# Reshaping an antibody against a bacterial alkyltransferase

The starting design is an antibody Fv modelled against a largely helical surface of methylphosphotriester-DNA alkyltransferase from Bacillales.

Target, possibly a single domain: MNVEFFQSIQEVEAAGYRACKRCQPEIECSPQTQLIQQVTSFIINAYKQKVTLQDMADHVGISPFYLERLFKQVKAETPRAYLEKIRIDKAAHLLKHTDYTSLEICYEAGFQSPSNFYKVFRRLKNCSPTEYRNL

Starting design: VH: EVQLQQSGPELVKPGASVKISCKTSGYTFTLYSIYWVKQSLGKSLEWIGGNDLLLGDTTYKQFFKGKATLTVDKSSSTAYMELRSLTSEDSAVYYCARDLRIGLSAMAFWGQGTSVTVSS VL: DIVMTQSQKFMSTSVGDRVSVTCKSSQNIYRNLAWYQQKPGQSPKALIYSASNRASGVPDHFTGSGSGTDFTLTISNVQSADLAEYFCQQYYSEVFTFGGGTKLEIK

Here is the predicted structure of the unmutated complex.
């Protein structure tokens, strides 16, 4: 039910948000958790567009340096690395559920160059897009 | 109402140390950053550093490393700056200030300032 | 460190005038800039944050503009109470820096 019913990155992030509320229902989530949720929600909705660190920071009204520190503390990664994960997860979904070409999927996932798409995909999935589709 | 109340003026001899307090009220102390700013007569404002209470770290401008030590006491909602090995170059007004909101570092709330005079 | 430059140290004006205080950064800081007013004998007071947003309680004759490296504080219809020194400050980087200040004198 859990993993195999998640159809989108947004569903995975929503499940994490609900878990936070379950742990402390009478106390609001920490300010750090609330800020991270706002940033990750922004990234999930904007991944197809050119998104800079400043754009992410502006969305939640914090400085880019604070955003980097926040992500390092809470997510143990950079905001850019999170954006790449979102884009690759979208691409992986399209590979399994459409007959789009790898080039079409590259741009639909928000990458701006095919060479970077193939490089990042192999780094994060440990196989090529073509290999991933046939698994 | 957000208030930052600093300790009173200090007249000290060269080589001594001082510890300036900044007692806060009117907000949740542990959610915001406290910054320290130096203003020498006829000079601009200089950022010394700050304590980020939410993320739990302390940052100093390089020039002030070894000169200033920034600490907080959460139980009394008070920030402290200790200046050591004082010289005439340390004579200034020192301000504490709080950020505008979590993660936005414009200094919206300021203490009244503490005058430090170093003379022989 | 990011250098903030206010090229005019002193400006003299009259009540009712419009005056512009400029600030340049040594690198792109986007809109991570604040303006402060310091009246004689007082602590600094935040006027503008994020380059153009007025802080709470700041009169609307103070206007901030600019982005990137070039920033302006405009004081329209200058009043005698606007006698002060004005400082810009960047908060883009880990180490914050201030401009040198611009002292506005009222004739």
């Amino acid at each position: 039910m859990n993993v195999e019913f998640f159809q989108s990155i947004q569903e995975v992030e929503a499940a994490g948000y609900r878990a936070c509320k379950r742990c402390q229902p009478e106390i609001e989530c920490s300010p750090q958790t609330q800020l991270i949720q706002q940033v990750t929600s922004f990234i999930i909705n904007a991944y197809k567009q050119k998104v800079t660190l400043q754009d992410m920071a502006d969305h939640v009204g914090i400085s880019p340096f604070y955003l980097e520190r926040l992500f390092k503390q809470v997510k143990a990664e950079t905001p850019r690395a999170y954006l790449e994960k979102i884009r690759i997860d979208k691409a992986a979904h399209l590979l399994k559920h459409t007959d789009y070409t790898s080039l079409e999927i590259c741009y639909e996932a928000g990458f701006q160059s095919p060479s970077n798409f193939y490089k990042v995909f192999r780094r994060l999935k440990n196989c090529s897009p073509t290999e991933y589709r046939n698994l | 109402e957000v208030q930052l109340q600093q300790s009173g003026p200090e007249l000290v001899k060269p080589g001594a140390s001082v510890k300036i307090s900044c007692k806060t009220s009117g907000y949740t102390f542990t959610l915001y950053s406290i910054y320290w700013v130096k203003q020498s007569l006829g000079k601009s404002l200089e950022w010394i550093g700050g304590n980020d209470l939410l993320l739990g770290d302390t940052t100093y401008k390089q020039f002030f490393k070894g000169k200033a030590t920034l600490t907080v006491d959460k139980s009394s909602s008070t920030a402290y700056m200790e200046l050591r090995s004082l010289t005439s170059e340390d004579s200034a007004v020192y301000y504490c200030a709080r950020d505008l909101r979590i993660g936005l570092s414009a200094m919206a709330f300021w203490g009244q300032g503490t005058s430090v005079t170093v003379s022989s | 460190d990011i250098v903030m430059t206010q090229s005019q140290k002193f400006m003299s004006t009259s009540v009712g005038d419009r005056v512009s205080v400029t600030c340049k950064s040594s690198q792109n800081i986007y809109r991570n800039l604040a303006w402060y007013q310091q009246k004689p004998g007082q602590s600094p007071k935040a006027l503008i944050y994020s380059a153009s947003n007025r802080a709470s309680g700041v009169p609307d004759h103070f206007t901030g503009s600019g982005s990137g490296t070039d920033f302006t504080l405009t004081i329209s219809n200058v009043q005698s109470a606007d006698l002060a020194e004005y400082f810009c400050q960047q908060y883009y980087s880990e180490v914050f820096t201030f401009g040198g200040g611009t002292k506005l004198e009222i004739k």

H: and L: mark the binder's heavy and light chains, each numbered sequentially; unprefixed residues belong to the target. The heavy loops reach Pro31, Gln32, Ser63, Tyr66 and Arg69, while the light loops meet Gln54, Pro64 and Phe65. All structures and binding outcomes are computed, not measured. Each round modifies the incumbent, the best design so far.

## Round 1: leucine in place of L:Glu94

L:Glu94 rests against Phe65. Is leucine predicted to enhance binding?

Result: No, it reduces predicted binding, and the incumbent stays. No reliable pose emerges, so contacts cannot explain the loss.

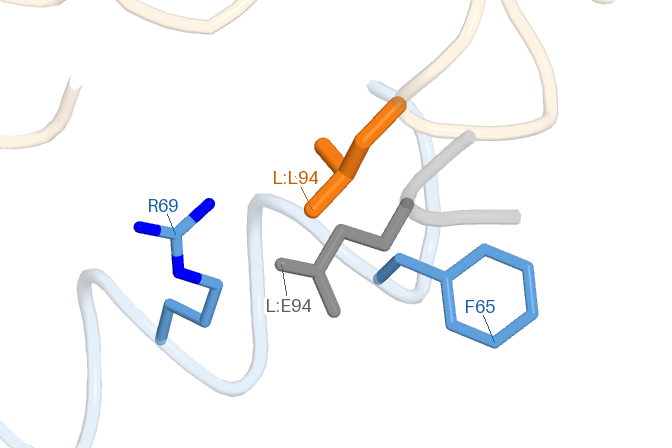
Leucine (orange) in place of L:Glu94 (gray), with the target's Phe65 and Arg69 (blue). In every panel, a dashed line is a polar contact in that particular model; the text follows the consensus of the predictions, so the two can differ.

## Round 2: leucine in place of H:Asp52

H:Asp52 forms a salt bridge with Arg69. How would you summarise leucine's effect?

Result: Greatly enhanced predicted binding; this becomes the incumbent. Leucine finds no stable partner, but H:Gly103 adds a hydrogen bond to Ser63, H:Ser105 meets Phe65, and H:Leu55 trades Arg69 for Leu70. Removing a charge may let neighbouring loops settle better.

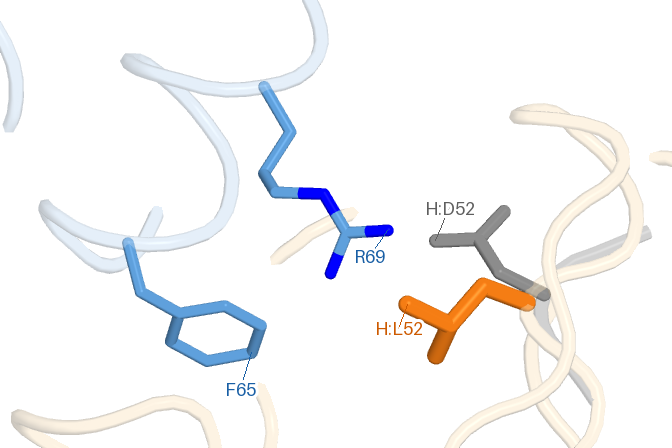
Leucine in place of H:Asp52, with Phe65 and Arg69, the old binder overlaid on the new pose.

## Round 3: serine in place of L:Tyr92

L:Tyr92 lies against Pro64. Is serine affinity-enhancing, affinity-reducing or neutral?

Result: Affinity-reducing in the model, so tyrosine stays. Serine only grazes Pro64 and Phe65, probably lacking the broad surface an aromatic ring offers proline.

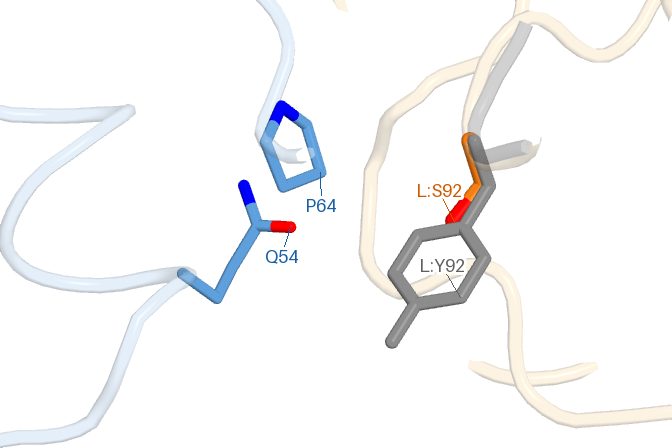
Serine in place of L:Tyr92, with Gln54 and Pro64.

## Round 4: glutamine in place of H:Leu52, tyrosine in place of L:Phe96

H:Leu52 has no consistent contact, while L:Phe96 touches Phe65. What is the expected outcome of replacing both?

Result: Probably greatly diminished binding, and neither is kept. The pose is uncertain. Added polarity near Phe65 may be costly, but the replacements cannot be judged separately.

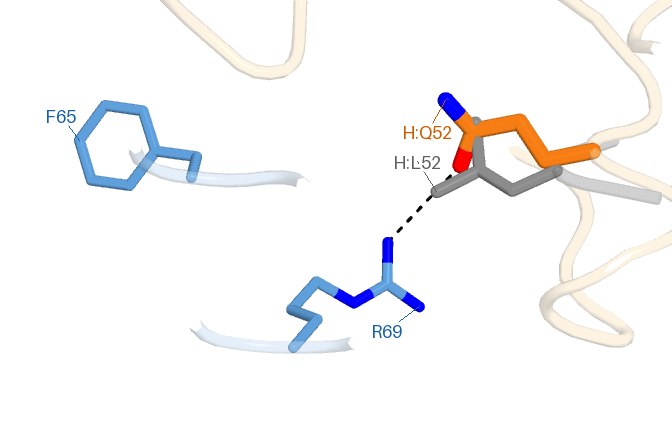
Glutamine in place of H:Leu52, with Phe65 and Arg69.

## Round 5: aspartate in place of L:Ser93

L:Ser93 brushes Phe65. Would you rate aspartate positive, negative or null for predicted affinity?

Result: Null, most likely; the incumbent stands. Aspartate brushes Phe65 too, although H:Leu55 loses its packing against Gln73. This side chain seems peripheral enough to tolerate a charge.

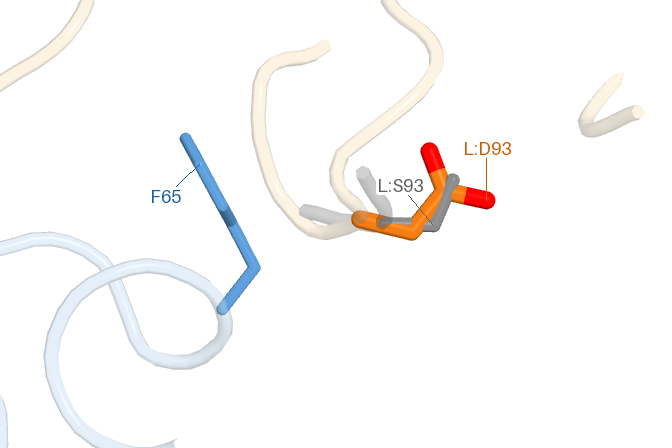
Aspartate in place of L:Ser93, with Phe65.

## Round 6: tyrosine in place of H:Ile102

H:Ile102 lightly touches Ile62 and Tyr66. True or false: tyrosine would cost some binding?

Result: True, predicted binding falls, and isoleucine stays. Tyrosine adds faint contacts with Pro31 and Leu35, while H:Leu31 loses Pro31. The larger ring may disturb nearby packing without fitting snugly itself.

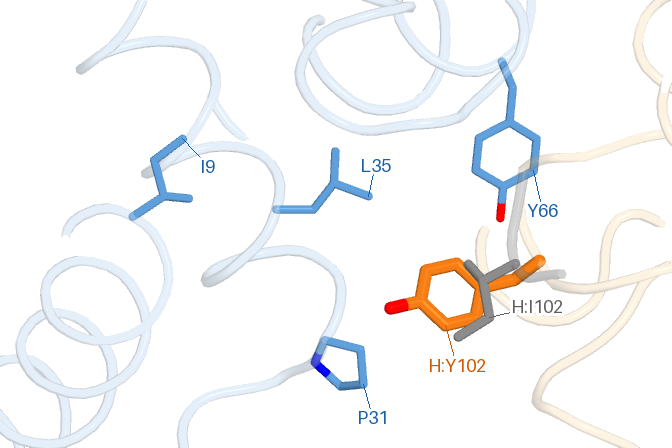
Tyrosine in place of H:Ile102, with Ile9, Pro31, Leu35 and Tyr66.

## Round 7: isoleucine in place of H:Arg101, proline in place of L:Tyr91

H:Arg101 skims Gly61, and L:Tyr91 skims Ser63 and Phe65. Does this pair of replacements enhance binding?

Result: No, it sharply reduces predicted binding and is dropped. No dependable pose is found. Proline could distort its loop, or arginine could matter more than its contacts suggest.

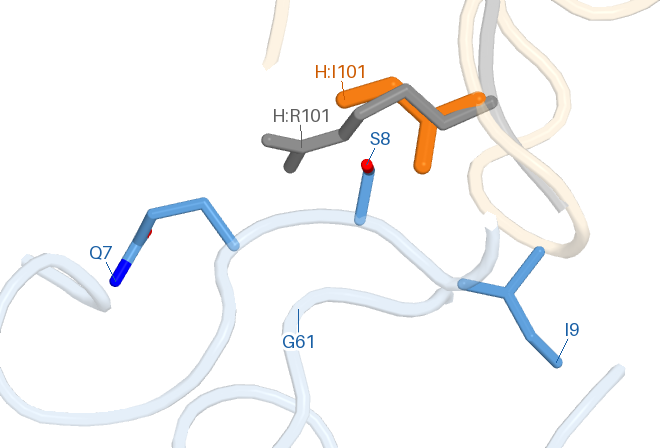
Isoleucine in place of H:Arg101, with Gln7, Ser8, Ile9 and Gly61.

## Round 8: tyrosine in place of L:Asn32

L:Asn32 hydrogen-bonds to Gln54 and sits against Pro64. What is the binding consequence of tyrosine?

Result: Much reduced binding is predicted, so asparagine stays. Tyrosine bonds to Asp58 instead and contacts Ser63 and Pro64. H:Leu55 regains Arg69, but H:Gly103 loses a hydrogen bond to Ser63, suggesting that the ring crowds this polar patch.

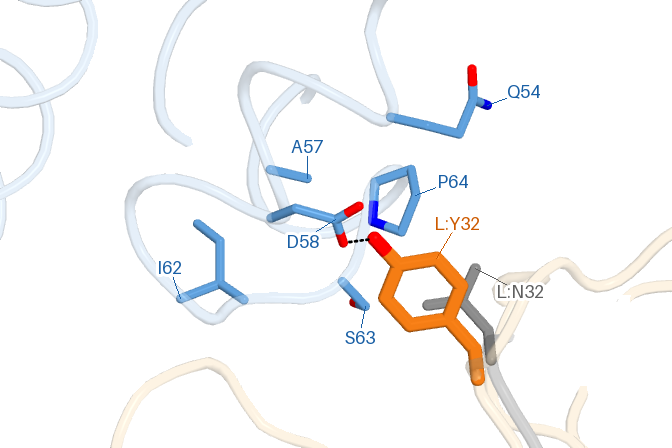
Tyrosine in place of L:Asn32, with Gln54, Asp58, Ser63 and Pro64.

## Round 9: glutamate in place of H:Asp57

H:Asp57 forms a salt bridge with Arg69. Is glutamate affinity-enhancing, affinity-reducing or neutral?

Result: Neutral by prediction, and aspartate stays. Glutamate keeps the bridge and hydrogen-bonds to Gln73, while L:Glu94 loses Phe65. Charge seems to matter more here than exact length.

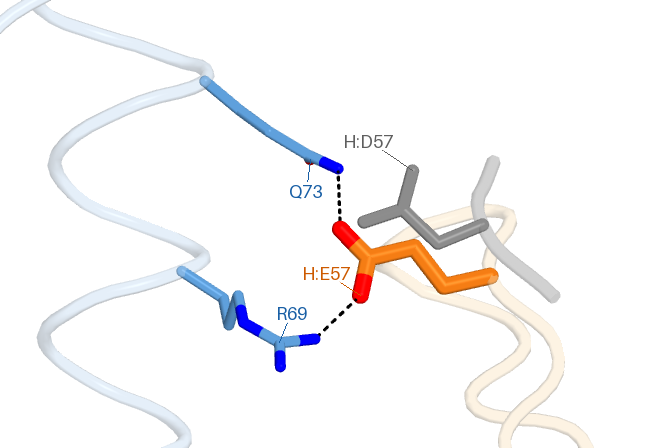
Glutamate in place of H:Asp57, with Arg69 and Gln73.

## Round 10: threonine in place of H:Leu55, valine in place of L:Phe96

H:Leu55 nestles against Tyr66, Leu70 and Gln73, its backbone hydrogen-bonding to Gln73. L:Phe96 meets Phe65. What outcome is expected?

Result: Probably far weaker binding; the incumbent holds. Threonine retains only Tyr66 and the backbone bond, and valine has no lasting contact. H:Gly103 loses a bond to Ser63, and H:Ser105 leaves Phe65. Lost packing plausibly outweighs new contacts elsewhere with Glu13 and Tyr66, though neither replacement is isolated.

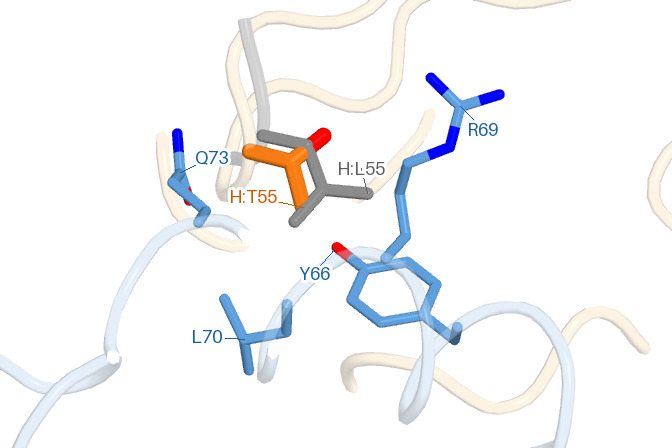
Threonine in place of H:Leu55, with Tyr66, Arg69, Leu70 and Gln73.

## Round 11: proline in place of L:Val95, leucine in place of L:Phe96

L:Val95 makes no persistent contact; L:Phe96 touches Phe65. Is the pair positive, negative or null for predicted affinity?

Result: Positive, most likely, and both enter the incumbent. Proline has no stable partner, while leucine keeps Phe65, now joined by H:Tyr35 and H:Leu52. H:Leu31 moves from Pro31 to Glu13, and some packing against Gln32 and Gln73 disappears. Together, a stiffer loop and a smaller hydrophobic side chain may enclose Phe65 better.

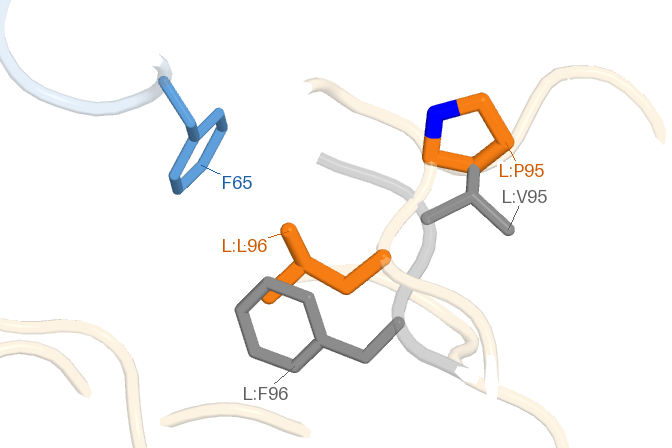
Proline in place of L:Val95 and leucine in place of L:Phe96, with Phe65.

## Round 12: asparagine in place of L:Tyr30

L:Tyr30 leans on Gln54. True or false: asparagine would cost some binding?

Result: True, modelled binding drops, and tyrosine stays. Asparagine still meets Gln54, and H:Leu54 regains Gln32, so the contacts leave the loss unexplained.

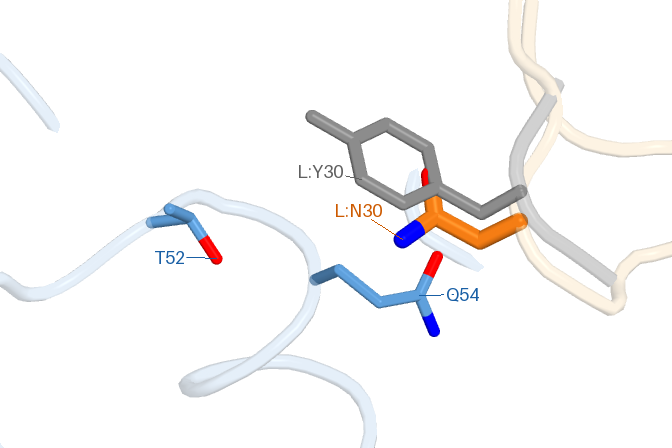
Asparagine in place of L:Tyr30, with Thr52 and Gln54.

## Round 13: tryptophan in place of H:Asp57

H:Asp57 now pairs with Arg69 and both touches and hydrogen-bonds to Gln73. Does tryptophan enhance binding?

Result: No, it reduces predicted binding and is discarded. Tryptophan lies against Arg69 but cannot balance its charge. Despite gains at Gln32, Ser63 and Gln73 by other residues, H:Thr59 loses its bond to Arg69, and H:Tyr35 and H:Leu52 leave Phe65. Lost charge and added bulk probably both contribute.

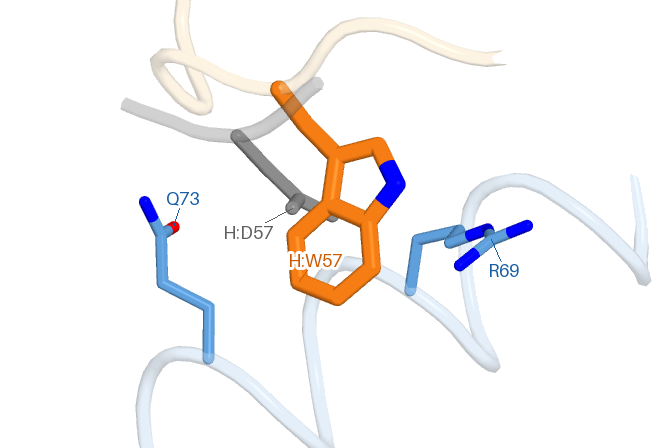
Tryptophan in place of H:Asp57, with Arg69 and Gln73.

## Round 14: tryptophan in place of L:Glu94

L:Glu94 touches Phe65 and now forms a salt bridge with Arg69. How would you summarise tryptophan's effect?

Result: Reduced predicted binding; the incumbent remains. Tryptophan reaches Phe65, Tyr66 and Arg69, but the pose shifts. Although other contacts form, H:Tyr35 loses Phe65, and H:Leu52 loses Phe65 and Tyr66. The large ring seems to displace existing packing.

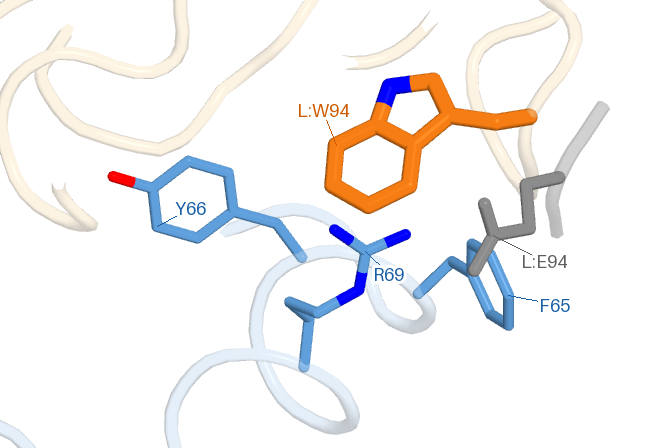
Tryptophan in place of L:Glu94, with Phe65, Tyr66 and Arg69.

## Round 15: alanine in place of L:Glu94

L:Glu94 still engages Phe65 and Arg69. Is alanine affinity-enhancing, affinity-reducing or neutral?

Result: Affinity-enhancing in the model, giving a new incumbent. The salt bridge goes, as does the bond from H:Thr59 to Arg69, but alanine keeps Phe65 and framework residue H:Trp47 joins it. Since leucine and tryptophan both fare worse than glutamate, small size probably matters more than hydrophobicity.

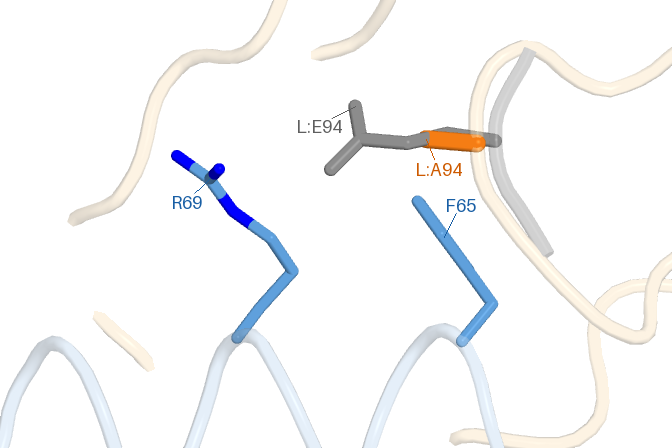
Alanine in place of L:Glu94, with Phe65 and Arg69.

## Round 16: leucine in place of H:Thr59

H:Thr59 rests against Phe65. What is the expected outcome with leucine?

Result: Probably diminished binding, so threonine stays. Leucine touches Phe65 and Arg69, and H:Leu54 regains Gln32, but H:Thr28 loses its hydrogen bonds and packing with Glu13. Extra bulk may ease the binder away from that edge.

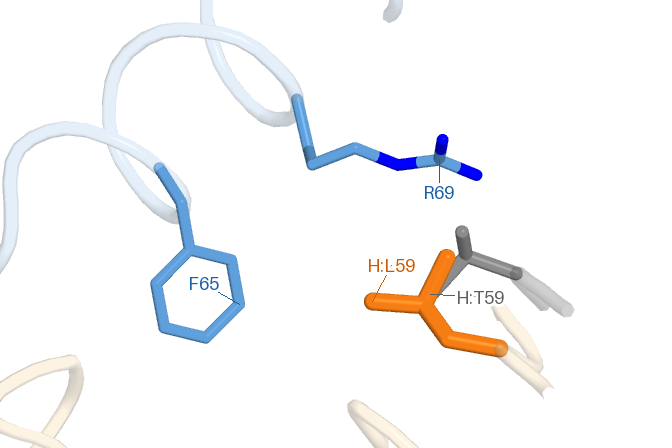
Leucine in place of H:Thr59, with Phe65 and Arg69.

## The final design

The best design, from round 15, carries H:Leu52, L:Ala94, L:Pro95 and L:Leu96. It is predicted to bind far better than the start, with a confidently modelled interface.

Final sequence: VH: EVQLQQSGPELVKPGASVKISCKTSGYTFTLYSIYWVKQSLGKSLEWIGGNLLLLGDTTYKQFFKGKATLTVDKSSSTAYMELRSLTSEDSAVYYCARDLRIGLSAMAFWGQGTSVTVSS VL: DIVMTQSQKFMSTSVGDRVSVTCKSSQNIYRNLAWYQQKPGQSPKALIYSASNRASGVPDHFTGSGSGTDFTLTISNVQSADLAEYFCQQYYSAPLTFGGGTKLEIK

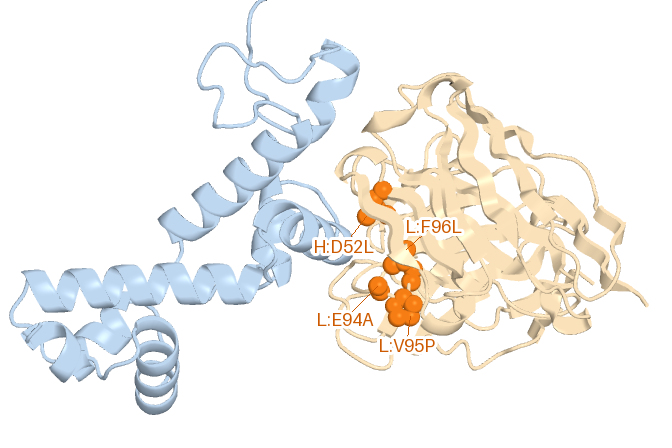
The final complex, with the target pale blue, the binder pale orange and the changed side chains as orange spheres.

## What this target wants

The predictions favor a largely nonpolar cradle around Phe65, lined by H:Tyr35, H:Trp47, H:Leu52, H:Thr59, L:Ala94 and L:Leu96. They prefer leucine to aspartate at H:52 and a small side chain at L:94. L:Pro95 and L:Leu96 are supported only as a pair.

Around that cradle, they favor an acid at H:57 for Arg69, tyrosines at L:30 and L:92 for Gln54 and Pro64, and compact, polar L:Asn32 for Gln54. H:Leu55 covers Tyr66 and Leu70, H:Gly103 hydrogen-bonds to Ser63, and H:Thr28 and H:Tyr32 hold Glu13.

They argue against extra bulk at L:32, L:94, H:59 and H:102, and against preserving every salt bridge. Arg69 appears well served by H:Asp57 alone, leaving H:52 and L:94 free to fit around Phe65.